Mutating a minibinder against dTTP/UTP pyrophosphatase

On dTTP/UTP pyrophosphatase from Eubacteriales, this 63-residue minibinder covers an exposed strand edge and neighbouring helices, a surface that mixes hydrophobic and charged side chains.

Target sequence: MTDFILASASPRRKELILNLPYSFRIETKETDEILDPDAMPEENVMAIARQKAAAVAQDNRDSLVVGCDTVVVYDSLILGKPKDAKDAGRMLRLLSGNTHRVYTGVSLILRSKKLSHSFFVCTEVSFKQLTEDEINRYVATEEPLDKAGAYGIQQYGSLFVEKIHGDYFNVVGLPINRLYTELQRTVRDYGLF

Starting binder: VTDEDLERLSAEEQLALYRRARRATDDIDFEPTFIYDEDGRVVQIKPLPGSVAQELMHRLAGE

This is the structural model for those sequences.
Amino acid sequence: MTDFILASASPRRKELILNLPYSFRIETKETDEILDPDAMPEENVMAIARQKAAAVAQDNRDSLVVGCDTVVVYDSLILGKPKDAKDAGRMLRLLSGNTHRVYTGVSLILRSKKLSHSFFVCTEVSFKQLTEDEINRYVATEEPLDKAGAYGIQQYGSLFVEKIHGDYFNVVGLPINRLYTELQRTVRDYGLF
Amino acid sequence: VTDEDLERLSAEEQLALYRRARRATDDIDFEPTFIYDEDGRVVQIKPLPGSVAQELMHRLAGE
């Protein structure tokens, strides 16, 4: 029986991955998340996802390790987690009334089988025009502080989203449909049961 | 152009094709799988976009 590891401490990813027909345990290791400013956003999130998966796979050679990374991109700017409340407000003002993209990179690594596959999913998210009062009240909830782009789509941040094009669960933090498809192929192609 | 024809491209050519297609279309639905070797270098991208792949294959044929 193949051992499956999610290399993420994200509560949202931990919750979503429970929907898969595979039992995942959680294990993380610290990584250097080095961005290449000349690479496309999807290349960067896949590279970071692979670094996270590789760090865990180093000591778990017979386990299928899933690494993930999510960024918000607007106007060629990569918006990670805000540094503080002021930075969260700055990010929300950038996104207000605009369409941005959410990229999640996912990496699958099984060292003993020399398996290293990565993919990404991109979803477009359109915000309504935000007032300063709405931004200030949302930042005060502290909900944006641990989220790329200073918002989460599921709770209070849902009030800002007019529409999306693409996978909703990608915006939450894990493109579960694409991950399921890739895992089914991987399990089949590598004989993992 | 078939998936087999595209797989004959070197990894460098596949990455260049991906980047060209990505810039030309900016299509959020173009989300291939990237395959890596043990050194973390891309060795295959699946699938590649047919329209740009066709042009690249023609240029590589040198005819």

All structures and outcomes here are computed predictions, with no binding measured. Mutated residues always belong to the binder, and the residues they contact belong to the target.

1. Problem: Helix 2's Arg23 rests on Met40, loop residue Phe30 grazes Phe120, and strand residue Tyr36 lies against Arg50, Ser116 and Ser118. Do R23G, F30L and Y36W strengthen the binder's hold?

Solution: No, predicted binding weakens, so the starting design stays. Trp36 adds Ala47 contact and a hydrogen bond to Ser118, but Gly23 nearly leaves Met40, and binder Pro32 and Phe34 lose their Phe120 packing. Glycine may also destabilise the helix.

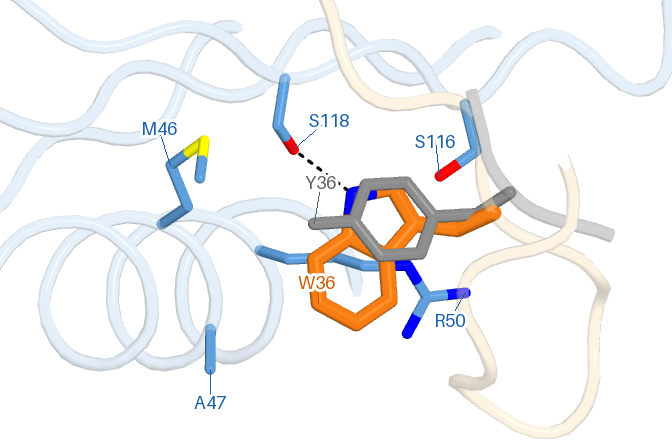
Y36W near target Ala47, Arg50 and Ser118, with the old side chain gray, the new one orange and target residues blue. In every panel, a dashed line is a polar contact in that particular model; the description keeps to bonds found in a majority of the models.

2. Problem: In the loops, Glu31 touches Phe120 and Val121 and hydrogen-bonds to Cys122 and Arg178, while Glu38 salt-bridges Lys114. Do E31M and E38D leave binding intact?

Solution: Yes, predicted binding is essentially untouched, and the starting design stays. Met31 drops the Cys122 bond, which seems dispensable. The shorter Asp38 loses packing but keeps the salt bridge.

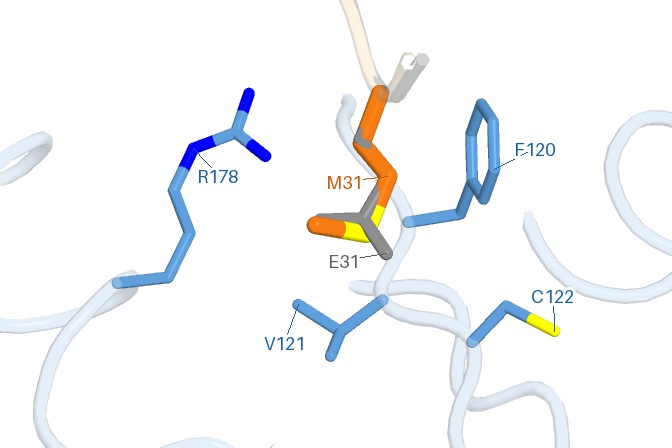
E31M beside target Phe120, Val121, Cys122 and Arg178.

3. Problem: Loop residue Asp26 holds Arg101 through a salt bridge and a backbone hydrogen bond, and Glu31 contacts Phe120, Val121, Cys122 and Arg178. Any binding penalty from D26T and E31N?

Solution: None; the prediction is a bonus, making this the best design so far. Thr26 keeps the backbone bond, Asn31 retains Phe120 and Arg178, and binder Thr33 and Leu48 gain packing against Glu182 and Arg178 respectively. The neutral replacements may let the loop settle better.

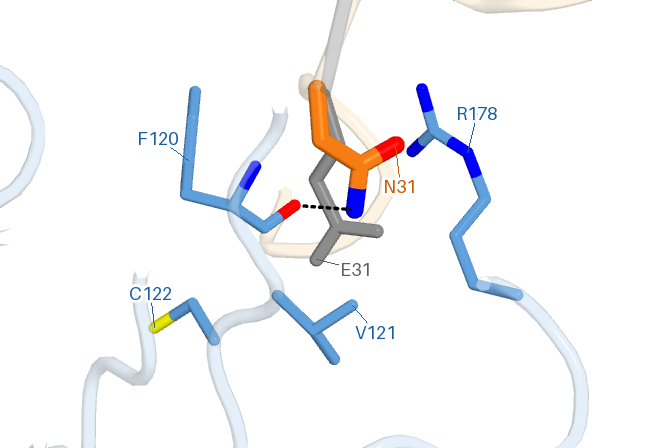
E31N beside target Phe120, Val121, Cys122 and Arg178.

4. Problem: Strand residue Thr33 hydrogen-bonds to Arg178 and Glu182, and loop residue Leu48 leans on Arg178. Indicate whether T33Y with L48D raises, lowers or preserves binding.

Solution: The pair greatly lowers predicted binding and is dropped. The binder cannot be placed reliably, so its new contacts are unknown. Tyrosine may be too bulky here, though losing leucine could also matter.

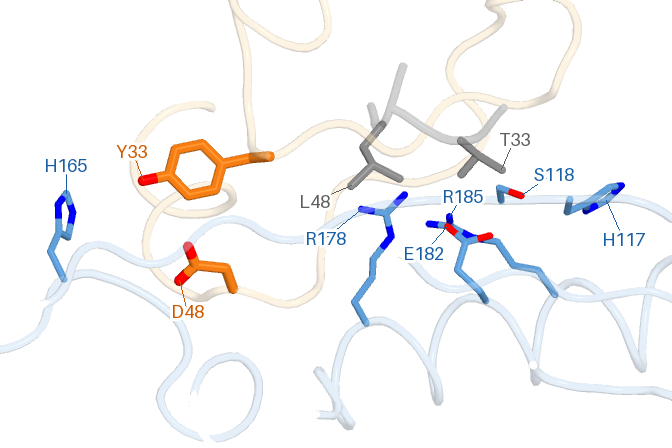
T33Y and L48D, overlaid on the earlier pose, near target His117, Arg178 and Glu182.

5. Problem: Asn31 contacts Phe120 and Arg178, while strand residue Pro32 only brushes the target. How do N31W and P32W affect recognition?

Solution: Predicted recognition suffers, and neither is kept. Trp31 lies against Arg178 and Trp32 against Phe120, but binder Thr33, Phe34 and Leu48 all lose packing. The large rings probably displace their neighbours.

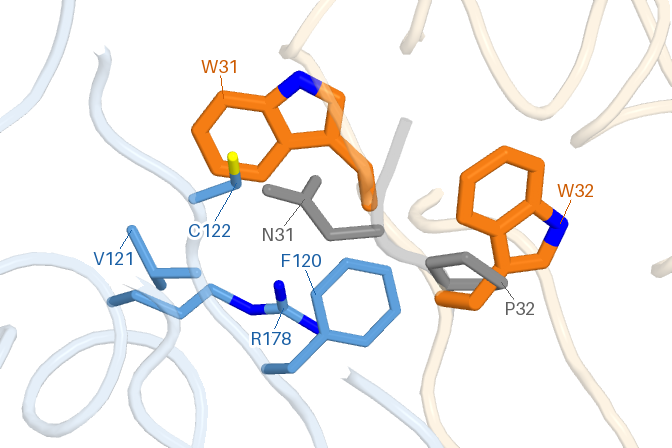
P32W and N31W beside target Phe120 and Arg178.

6. Problem: Asn31 touches Phe120 and Arg178, strand residue Phe34 covers Met46 and Phe120, and Glu38 meets Lys114. Do N31D, F34M and E38K impair binding?

Solution: Yes, predicted binding is severely impaired, and the mutant is discarded. No dependable bound arrangement emerges. Repulsion between binder Lys38 and target Lys114 is plausible, as is a cost from losing the aromatic ring, but the effects cannot be separated.

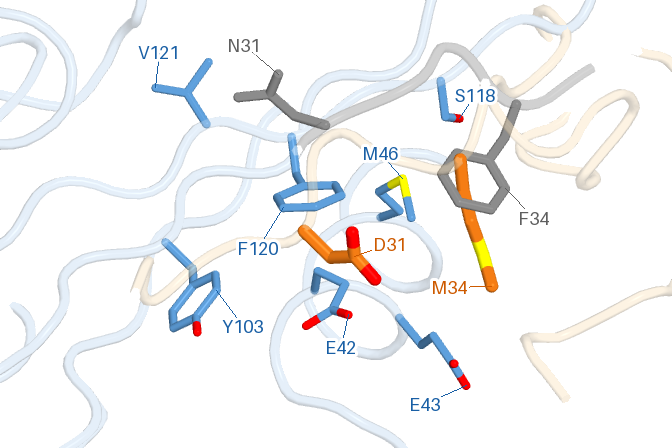
F34M and N31D, overlaid on the earlier pose, near target Met46, Ser118 and Phe120.

7. Problem: Helix 2's Arg22 touches Met40, salt-bridges Glu42 and hydrogen-bonds to Tyr103, while Thr33 bonds to Arg178 and Glu182. Do R22Q and T33L strengthen the binder's hold?

Solution: No, modelled binding becomes far weaker, and both are dropped. The binder's position is uncertain. Glutamine cannot form a salt bridge and leucine lacks a hydroxyl, so either may remove a polar anchor.

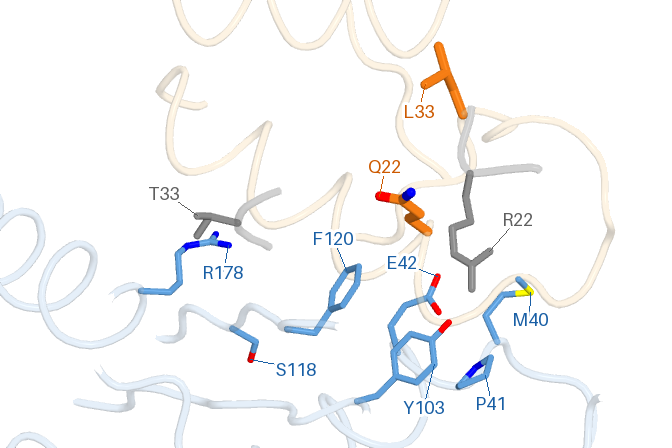
T33L and R22Q, overlaid on the earlier pose, near target Glu42, Tyr103 and Arg178.

8. Problem: Helix 2's Arg19 salt-bridges Glu43, and Glu38 rests against Lys114. Do R19K and E38D leave binding intact?

Solution: Yes, predicted binding hardly moves, and neither is adopted. Asp38 still reaches Lys114, Lys19 only grazes Glu43, and binder Arg22 loses its Tyr103 bond. That bond and the Glu43 salt bridge both appear expendable.

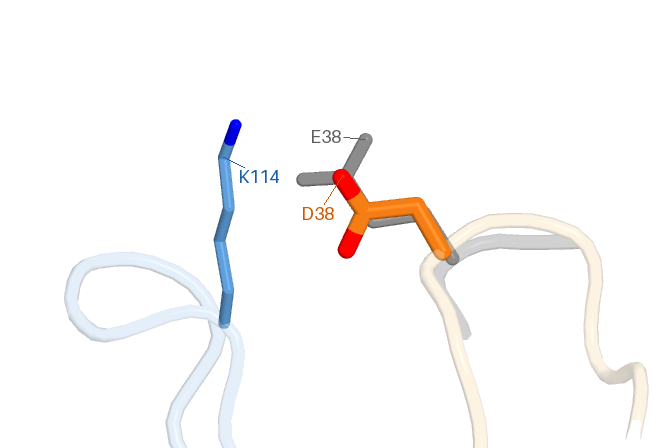
E38D beside target Lys114.

9. Problem: Arg22 engages Met40, Glu42 and Tyr103, and Glu38 touches Lys114. Any binding penalty from R22Y and E38K?

Solution: Yes, a large predicted penalty, so the mutant is rejected. Tyr22 touches Glu42 and Phe120 and bonds to Tyr103, but the salt bridge is gone, and Lys38 finds no lasting partner. Lost charge complementarity at either site could be responsible.

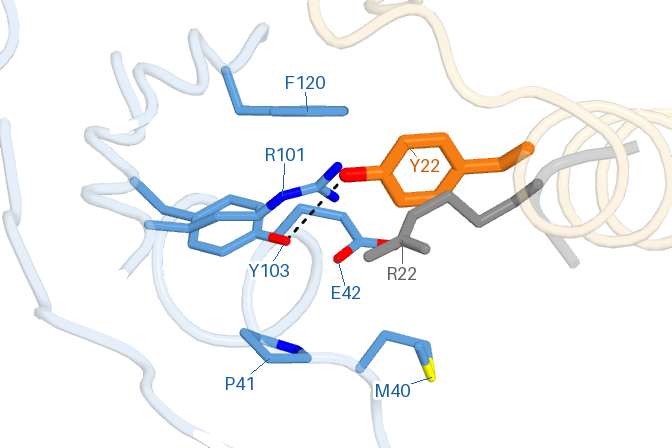
R22Y among target Met40, Glu42, Tyr103 and Phe120.

10. Problem: Ala11 in helix 2 has no stable target contact, and Pro32 skims Ser118, Phe119, Phe120 and Arg178. Indicate whether A11P with P32A raises, lowers or preserves binding.

Solution: The pair raises predicted binding, giving a new best design so far. Neither position gains contacts. Binder Arg19 and Phe34 settle against Glu43, while binder Asn31 and Thr33 lose bonds to Arg178 and Glu182 respectively. These shifts do not clearly explain the gain; backbone preferences may contribute.

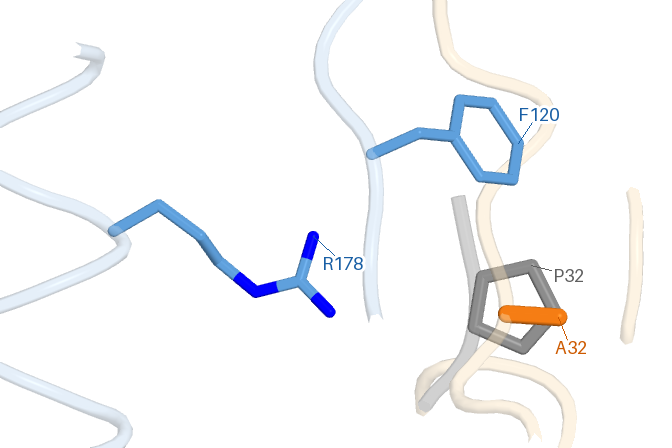
P32A beside target Phe120 and Arg178.

11. Problem: Helix 2's Leu15 grazes Glu43, and loop residue Ile28 nestles against Cys122, Glu124 and His165. What do L15H and I28G do to recognition?

Solution: Recognition is predicted to suffer, and both are dropped. His15 hydrogen-bonds to Glu43, but Gly28 makes only glancing contacts. Removing the side chain and loosening the loop probably outweigh the new bond.

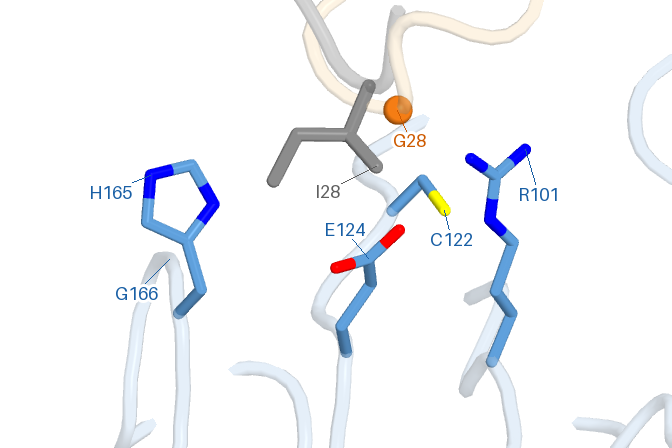
I28G beside target Cys122, Glu124 and His165.

12. Problem: Arg19 pairs with Glu43, and Ile28 sits against Cys122, Glu124 and His165. Do R19H and I28N impair binding?

Solution: No, predicted binding is about the same, and the best design so far stands. His19 hydrogen-bonds to Glu43. Asn28 touches Cys122 and Glu124 and bonds to the backbones of Cys122 and His165, suggesting that polar contacts can replace hydrophobic ones here.

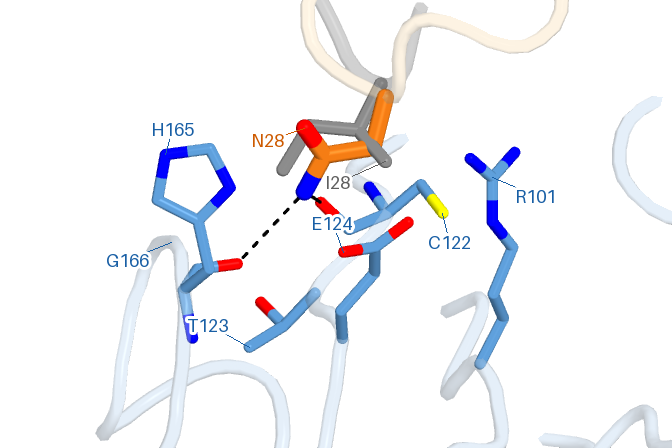
I28N beside target Cys122, Glu124 and His165.

13. Problem: Arg22 contacts Met40, Glu42 and Tyr103, while Ala32 only skims the target. Do R22M and A32F strengthen the binder's hold?

Solution: No, computed binding weakens, and neither is kept. Met22 trades arginine's partners for Phe120, and the Phe32 backbone bonds to Arg178. Losing the Glu42 salt bridge is the likely cost, consistent with the other Arg22 mutants, although bulk at 32 may contribute.

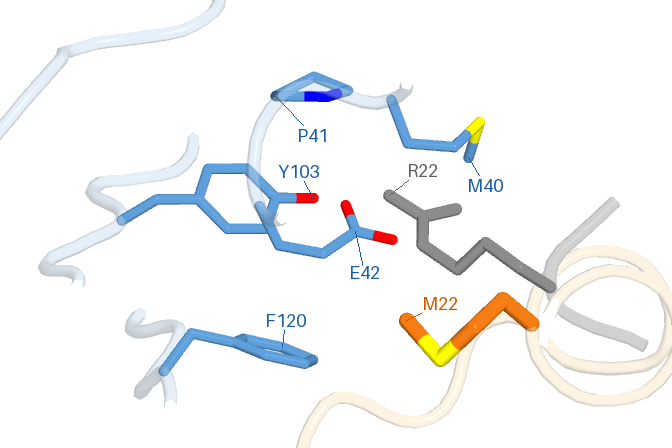
R22M among target Met40, Glu42, Tyr103 and Phe120.

14. Problem: Arg19 salt-bridges Glu43, Asn31 now only brushes Phe120, Val121 and Arg178, and helix 3's Val52 has no persistent target contact. Do R19H, N31Q and V52T leave binding intact?

Solution: Yes, and predicted binding improves, so all three are carried forward. His19 hydrogen-bonds to Glu43, Gln31 bonds to Arg178, and Thr52 gains no partner. Glutamine's longer reach may help, though no mutant isolates it.

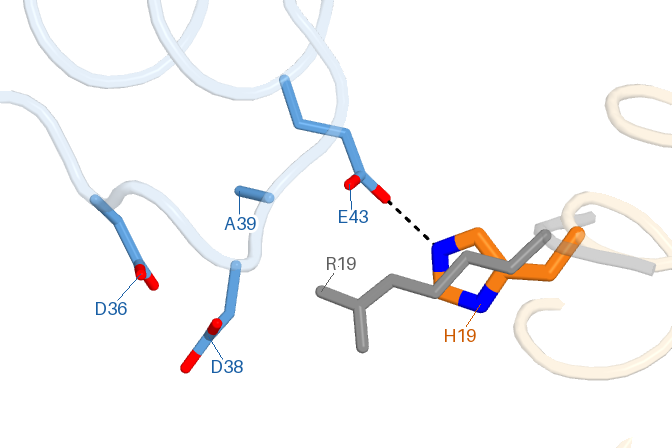
R19H near target Ala39 and Glu43.

15. Problem: Strand residue Ile35 lies against His117, and Leu48 against Arg178. Any binding penalty from I35F and L48P?

Solution: Yes, a predicted penalty, and both are dropped. Phe35 keeps the His117 contact, joined by binder Thr33 and Tyr36, but Pro48 leaves Arg178. That lost packing, or proline's constraint on the loop, may explain the decline.

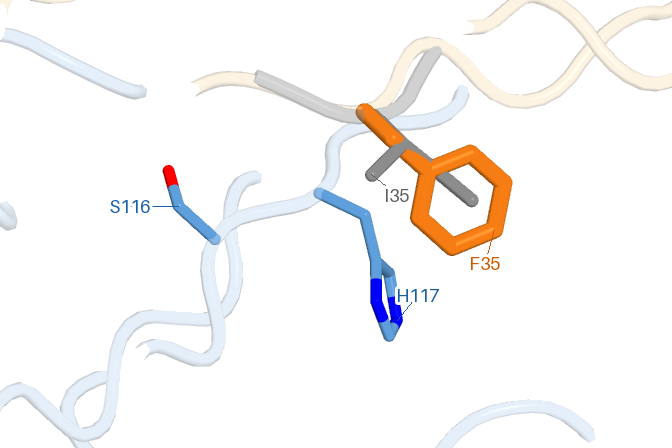
I35F beside target Ser116 and His117.

The best design overall is mutant 14, predicted to bind far better than the start. Relative to that start, it carries A11P, R19H, D26T, E31Q, P32A and V52T.

Final binder: VTDEDLERLSPEEQLALYHRARRATTDIDFQATFIYDEDGRVVQIKPLPGSTAQELMHRLAGE

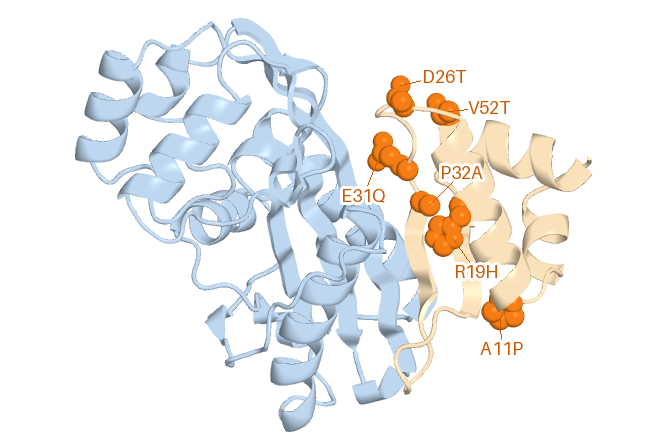
The final complex, with the target pale blue, the binder pale orange and side chains that differ from the start as orange spheres.

The predictions favor a binder strand paired with the target's edge, the backbones of Phe34 and Tyr36 bonding to target Ser118 and Ser116. Their aromatic rings cover target Met46 and Arg50, while binder Ile35 meets target His117. Around target Arg178, they favor small, polar Thr33, neutral Gln31 and hydrophobic Leu48.

On the flanks, the predictions favor complementary charges: binder Arg22, alongside Tyr18, against target Glu42, and an acidic residue at 38 facing target Lys114. Binder position 19 can meet target Glu43 with histidine, position 26 can hold target Arg101 through its backbone alone, and position 28 accepts isoleucine or asparagine.

Because mutations always come in groups, the cautions are inferences. The predictions disfavor binders that replace Arg22 or Leu48, put lysine at 38, add bulk at 32 or 33, or place glycine at 23 or 28.